Interviewer: The target is a DUF1573 domain-containing protein from Sphingobacterium: MKFLVLVVATFFLFSCVQNSQKSEADTIQNINTQSNAEIQFDKEKVDFGIIPQDTLVTALYQIKNIGSDTLKITDIQPDCSCTSFYVSKFKIAPNDTASVKLNINTFHKHGNIEQYTVLVTNTKKKFYSLKNTAIVN

The starting nanobody, numbered sequentially, is: QVQLQESGGGLVQAGGSLRLSCAASAASEPPILMGWYRQAPGKERAAAAAATPNGKTWAADSVKGRFTISRDNAKNTVYLQMNSLKPEDTAVYYCAALPPSFASDFYWGQGTQVTVSS

Predicted complex (target, then binder):
Amino acid sequence: MKFLVLVVATFFLFSCVQNSQKSEADTIQNINTQSNAEIQFDKEKVDFGIIPQDTLVTALYQIKNIGSDTLKITDIQPDCSCTSFYVSKFKIAPNDTASVKLNINTFHKHGNIEQYTVLVTNTKKKFYSLKNTAIVN
Amino acid sequence: QVQLQESGGGLVQAGGSLRLSCAASAASEPPILMGWYRQAPGKERAAAAAATPNGKTWAADSVKGRFTISRDNAKNTVYLQMNSLKPEDTAVYYCAALPPSFASDFYWGQGTQVTVSS
């Protein structure tokens, strides 16, 4: 299991580099500021129910591009440092799918928790929220 | 259900400044994202700036460095400071709030007109 944690850390560093490259690409491609990409989620919320403290829980979301342009995930913003993420691909062709995995650490948490992650995209709506809930004993 | 009240729009000359504000009411919990969308004549509504509760902000490339968004969580209010305004910033500006329950549609304000004359 410790190797999976290291892989998550490596993914985080890759995500930071990805964001830098995206900023440069956005500057170059300002002619097409809107797209016909459209996102569909398999779910927008995960409830873990009652879970113990000091555990790592994982929410898995599947997304599909149901639009006619490439769907791009341009940023992912968890609401706390307790949450790391992995995205299987940041550019999703029409009718293709991708996964978003959120790993939530309940260390030093107690009671009701609500964790939110904002996805930033190239769709007309642009922002989407993924909600994760639990009761930590 | 969240109700949004915008203020601060108006007419200004190019190079000038405006400050928009939007207060959210009737919310039992703060929205997880508040921001501003704008709709220029003949164009679709597009995101201009947004702020999350954790202090992160986002701004469209066309307004970066000129628009600054800030959020007062105690008042459930978001502010958009618009500096160095250009005629292409002319639009109806809509406050938007994403509710905490899950990724449903935004709540929208009624819109406030911003007109930048040359």

Designer: All structures and binding changes here are computed predictions, not observations.

Interviewer: In the binder's CDR3, Leu98 rests against target Tyr128 and Ser101 grazes target Lys131. What does L98H+S101F do?

Designer: Predicted binding is weaker. The model cannot place this variant reliably, so contacts offer no explanation.

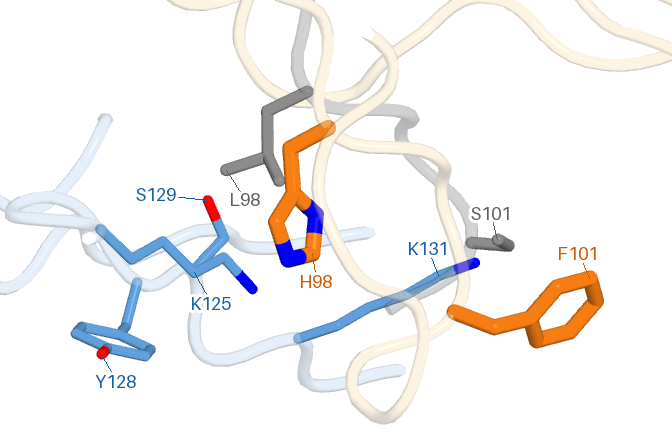
L98H+S101F near target Tyr128, Ser129 and Lys131, with old side chains gray, new ones orange and target residues blue. Dashes in these pictures mark polar contacts in a single prediction; the discussion ignores those that don't recur across predictions.

Interviewer: And L98Q alone, replacing that leucine against target Tyr128?

Designer: Predicted affinity rises sharply, making this the working design. Gln98 keeps that contact and hydrogen-bonds to target Ser129's backbone, which leucine's side chain cannot do. The pose shifts: binder Ile32 also bonds to Ser129, and binder Glu29 forms a salt bridge with target Lys45. The amide probably helps anchor this arrangement.

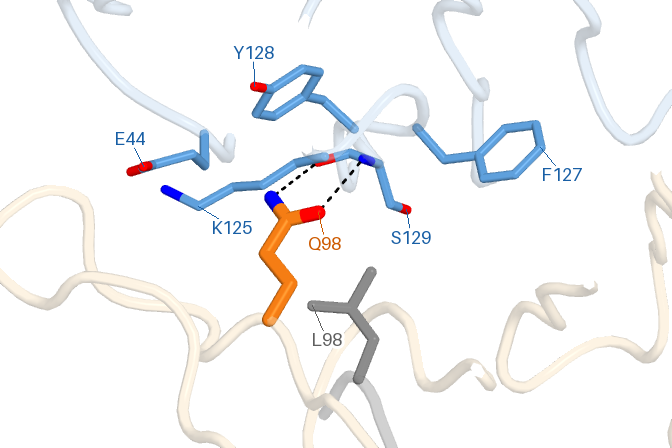
L98Q beside target Phe127, Tyr128 and Ser129.

Interviewer: What about L33S+F106Y? Leu33 in CDR1 covers target Phe127, Tyr128 and Ser129, while Phe106 in CDR3 meets target Lys125 and Tyr128.

Designer: Predicted binding is much weaker. Ser33 hydrogen-bonds to target Ser129 and Tyr106 to target Phe127's backbone, but both leave Tyr128. The new bonds may not repay the lost nonpolar packing.

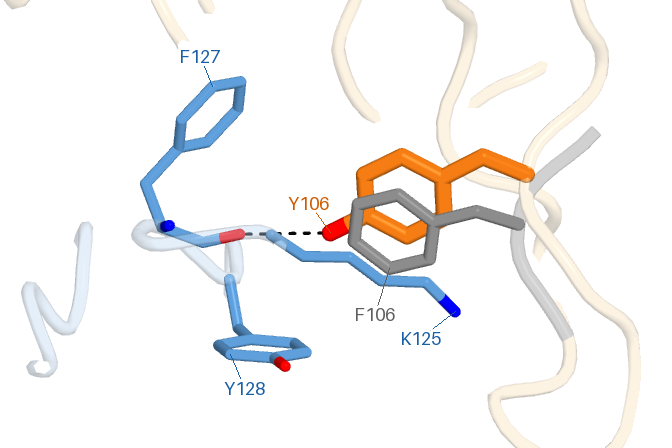
F106Y with target Lys125, Phe127 and Tyr128.

Interviewer: Ile32 contacts target Tyr116, Ser129 and Lys131. In CDR2, Asn54 touches target Tyr116 and hydrogen-bonds to Asp79 and Glu114's backbone. How does I32V+N54G fare?

Designer: By the model, it is far less likely to bind. In a shifted pose, Val32 retains only target Tyr116 and Gly54 loses the hydrogen bonds. Either shortening could be responsible.

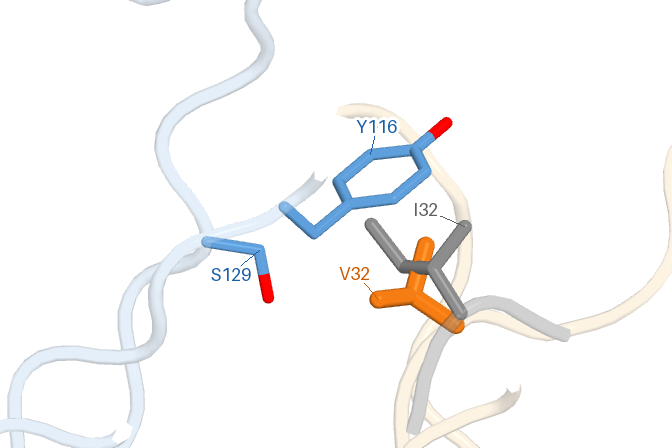
I32V near target Tyr116 and Ser129, with the old binder overlaid on the new pose.

Interviewer: Take E29Q+T57N+F106W. Glu29 pairs with target Lys45, Thr57 in CDR2 has no lasting contact, and Phe106 meets target Lys125 and Tyr128.

Designer: Predicted affinity falls. Trp106 adds target Phe127 and Asn57 brushes target Gln77, but neutral Gln29 loses the salt bridge, one plausible cost.

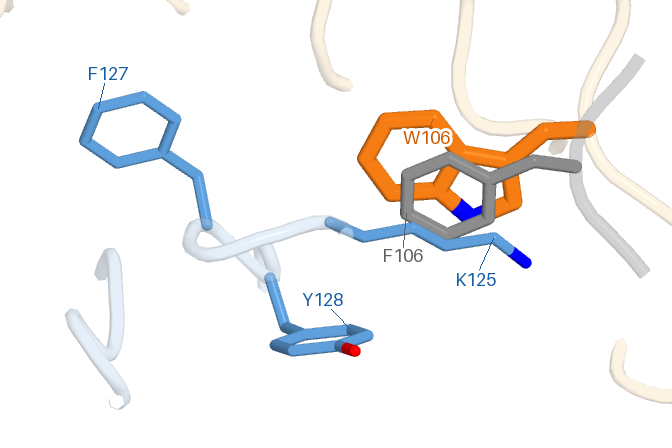
F106W with target Lys125, Phe127 and Tyr128.

Interviewer: And P53L+F102Y? Pro53 in CDR2 leans on target Tyr116, and Phe102 in CDR3 on target Gln40, Phe41 and Glu44.

Designer: Predicted affinity drops steeply. The pose moves and neither replacement holds a contact. Proline's rigidity or phenylalanine's fit may matter, but this variant cannot separate them.

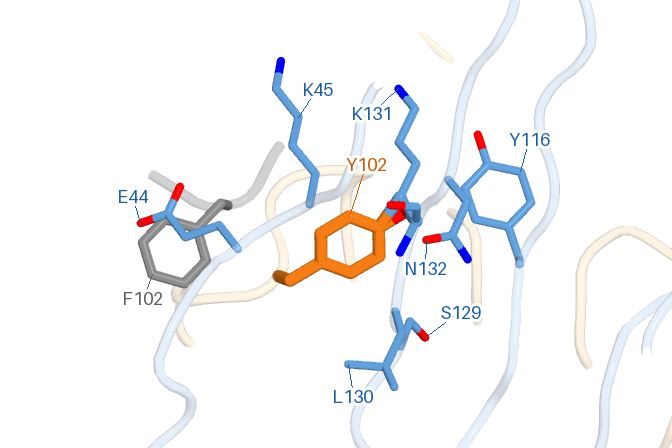
F102Y near target Glu44, Lys45 and Lys131, with the old binder overlaid on the new pose.

Interviewer: K56R+F102W changes that same phenylalanine, plus CDR2's Lys56, which lies against target Gln77 and Asp79.

Designer: Predicted binding is far weaker. Arg56 bonds to target Pro78's backbone and Trp102 keeps phenylalanine's neighbors, while binder Gln98 loses target Tyr128. The contacts hardly explain so large a drop.

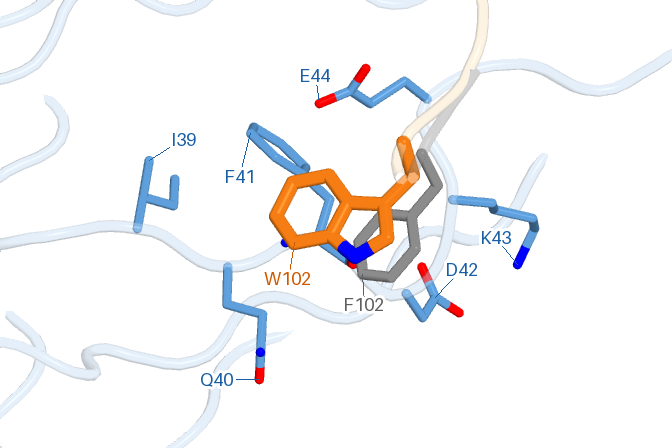
F102W beside target Gln40, Phe41 and Glu44.

Interviewer: What happens with T57I, where threonine has no stable target partner?

Designer: Predicted affinity falls a long way. Ile57 has no partner either, though binder Gln98 again loses target Tyr128. Any effect is presumably indirect, perhaps through CDR2's shape.

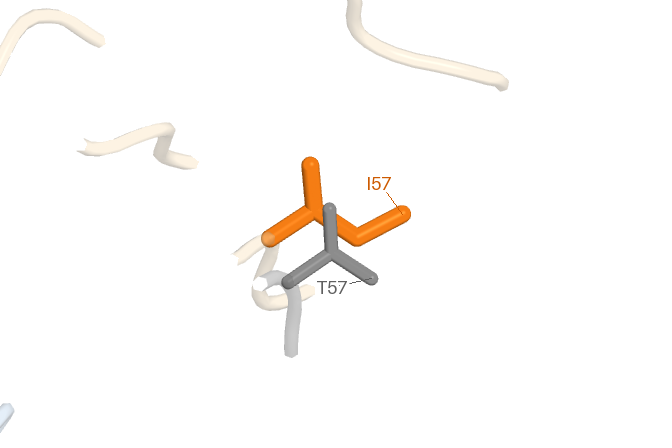
T57I, with no target residue close enough to draw.

Interviewer: And K56R+P99A? Lys56 touches target Gln77 and Asp79, while Pro99 in CDR3 makes no regular contact.

Designer: Predicted binding is stronger, and this becomes the working design. Arg56 hydrogen-bonds to target Gln77 and Pro78's backbone. Ala99 only skims target Glu44, but binder Gln98 and Ser104 gain bonds to it. Arginine's extra hydrogen-bond donors or a freer CDR3 could contribute. Since K56R also appeared with F102W, the tryptophan looks the likelier liability there.

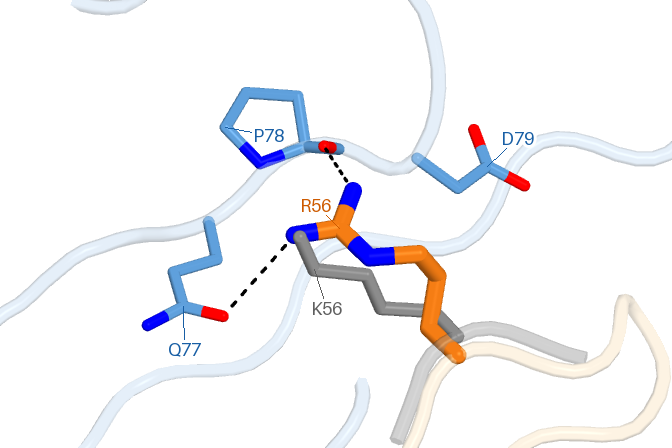
K56R with target Gln77, Pro78 and Asp79.

Interviewer: Thr52 in CDR2 sits against target Tyr116. What does T52L do?

Designer: The variant is less likely to bind, by the model. Leu52 meets target Phe127 instead, and the shifted pose leaves binder Glu29 near like-charged target Glu114, without its Lys45 salt bridge. Leucine may be too bulky for the original seat.

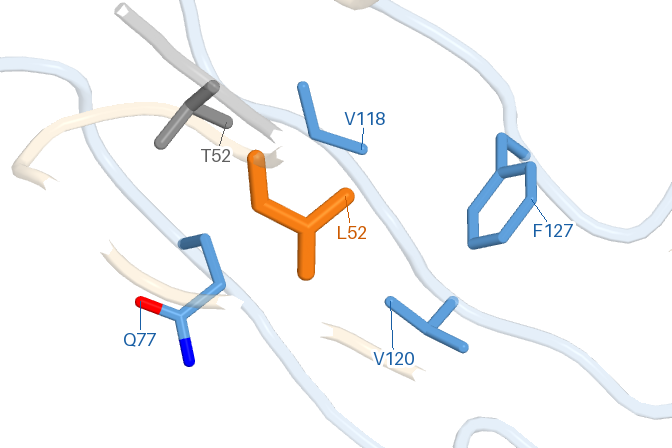
T52L near target Val118 and Phe127, with the old binder overlaid on the new pose.

Interviewer: Consider S101D+D105Q+F106I in CDR3. Ser101 and Asp105 lightly touch target Glu44, and Phe106 meets target Lys125 and Tyr128.

Designer: Predicted binding weakens greatly, and no trustworthy pose emerges. An acid near target Glu44 or the missing ring might hurt, but that is conjecture.

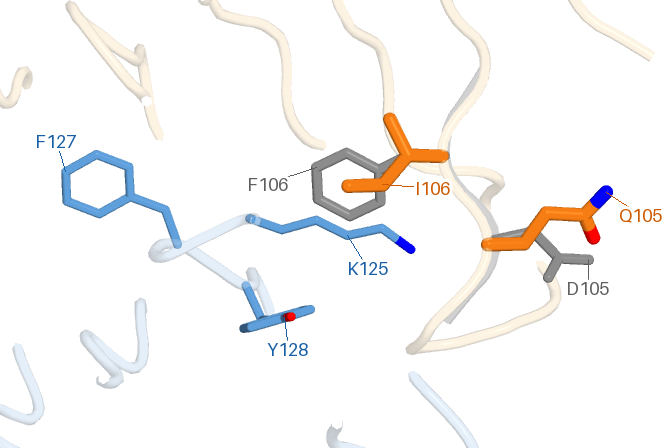
F106I and D105Q near target Lys125, Phe127 and Tyr128, with the variant overlaid on the earlier pose.

Interviewer: And S101G+D105L+F106V, replacing the same residues?

Designer: Predicted affinity is far lower. Gly101 grazes target Glu44, Leu105 finds no partner, and Val106 keeps target Lys125 but loses Tyr128. Valine's shorter reach may contribute.

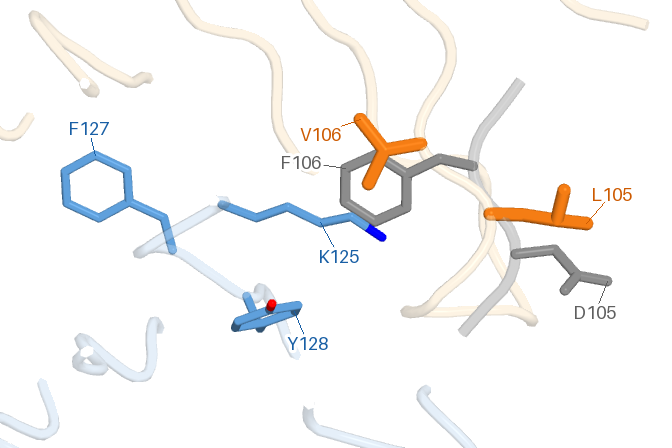
F106V and D105L near target Lys125, Phe127 and Tyr128.

Interviewer: What about F106D alone, replacing the ring beside target Lys125 and Tyr128?

Designer: By the model, binding is much less likely. Asp106 forms a salt bridge with target Lys125 but leaves Tyr128, and binder Glu29 and Ile32 lose contacts too. Charge pairing apparently cannot replace the ring's packing.

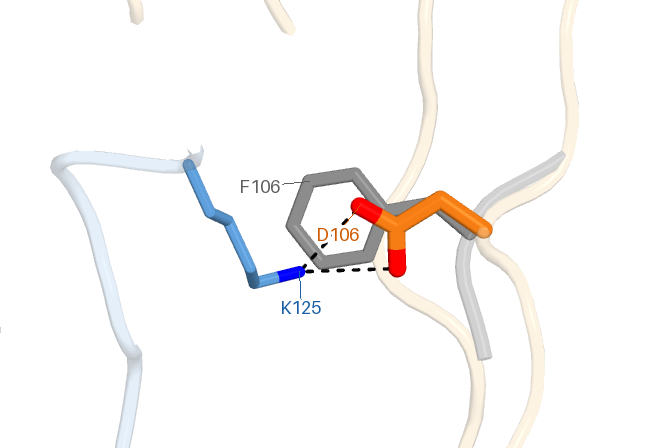
F106D beside target Lys125, with the old binder overlaid on the new pose.

Interviewer: And N54G alone, where asparagine engages target Asp79, Glu114 and Tyr116?

Designer: Predicted affinity falls sharply. Glycine holds none of them, and the pose shifts. The amide probably helps position CDR2, and its removal could account for the I32V+N54G result without blaming valine.

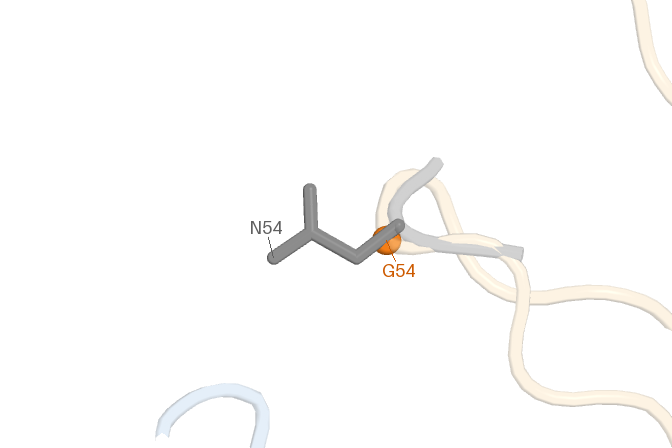
N54G, with the old binder overlaid on the new pose and no target residue close enough to draw.

Interviewer: How about L33I+P53T+P100K? Leu33 contacts target Phe127 and Ser129, Pro53 target Tyr116, and CDR3's Pro100 just brushes target Glu44 and Lys45.

Designer: Predicted binding is much weaker. In an altered pose, Ile33 trades target Ser129 for Val118, Thr53 loses contact, and Lys100 takes up target Tyr116. The rearrangement may be the cost, with no single substitution implicated.

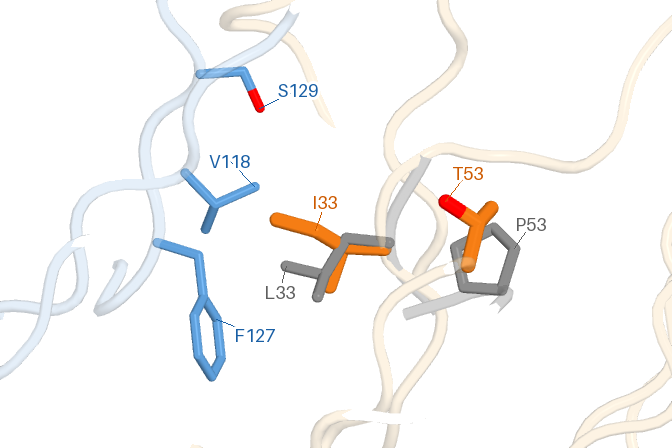
L33I and P53T near target Val118, Phe127 and Ser129, with the old binder overlaid on the new pose.

Interviewer: N54G+A103L pairs removal of that hydrogen-bonding asparagine with a change to CDR3's Ala103, which skims target Glu44.

Designer: Predicted affinity drops heavily. Leu103 presses against target Glu44 and bonds through its backbone to target Lys125, but Gly54 only grazes target Asp79 and the pose shifts. N54G alone does similar damage, so leucine's own effect is unclear.

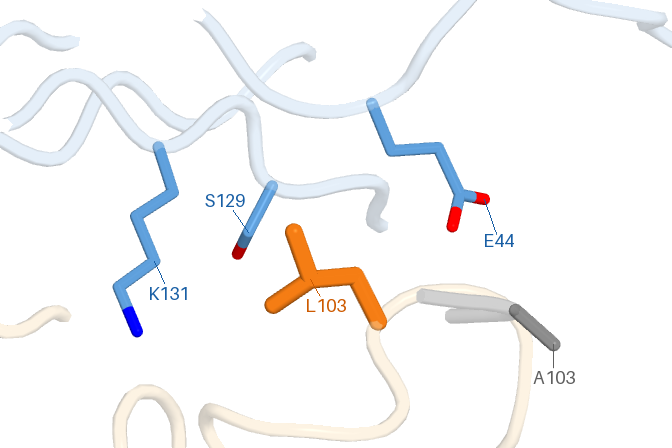
A103L near target Glu44, Ser129 and Lys131, with the old binder overlaid on the new pose.

Interviewer: And P30I+P100S+S104N? Pro30 in CDR1 has no persistent contact, Pro100 brushes target Glu44 and Lys45, and CDR3's Ser104 hydrogen-bonds to target Phe41 and Glu44.

Designer: Predicted affinity rises, so all three are kept. Ile30 remains without a partner, Ser100 settles against target Lys45, and Asn104 adds target Gln40 while retaining bonds to Phe41 and Glu44. Binder Leu33 regains target Tyr128. A closer CDR3 fit may explain the shared gain.

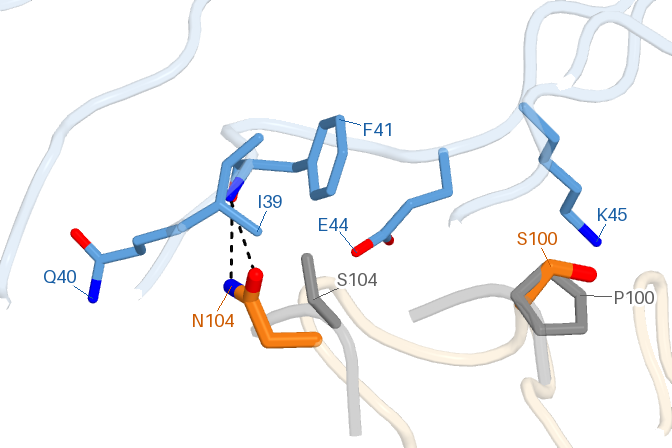
S104N and P100S with target Gln40, Phe41, Glu44 and Lys45.

Interviewer: Which design comes out best overall?

Designer: That one, carrying P30I+K56R+L98Q+P99A+P100S+S104N. Its predicted binding is far stronger than the starting nanobody's, with a confidently modelled interface: QVQLQESGGGLVQAGGSLRLSCAASAASEIPILMGWYRQAPGKERAAAAAATPNGRTWAADSVKGRFTISRDNAKNTVYLQMNSLKPEDTAVYYCAAQASSFANDFYWGQGTQVTVSS

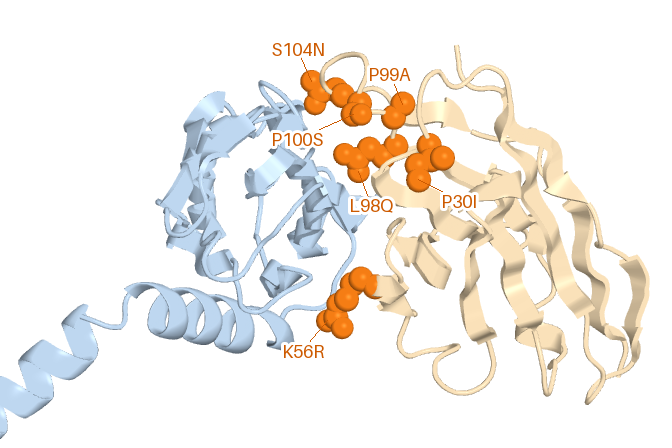
The final complex, with the target pale blue, the binder pale orange and side chains differing from the start as orange spheres.

Interviewer: What does this target want from a binder?

Designer: The predictions favor nonpolar packing along the target's Phe127–Ser129 strand, from binder Ile32, Leu33 and Phe106, with Gln98 hydrogen-bonding to the strand's backbone. In CDR2, they favor compact Thr52 and Pro53 against target Tyr116, and Asn54's amide at target Asp79. Acidic binder Glu29 complements target Lys45 and Lys131. Binder Arg56 near target Gln77, and polar Ser100 and Asn104 along the target's Gln40–Lys45 stretch, also suit, though each arrived with other substitutions.

The clearest binder changes to avoid are glycine at 54, aspartate at 106, leucine at 52 and isoleucine at 57. Enlarging Phe102 looks risky too. A new hydrogen bond or salt bridge is not favored when it comes at the expense of the existing packing and pose.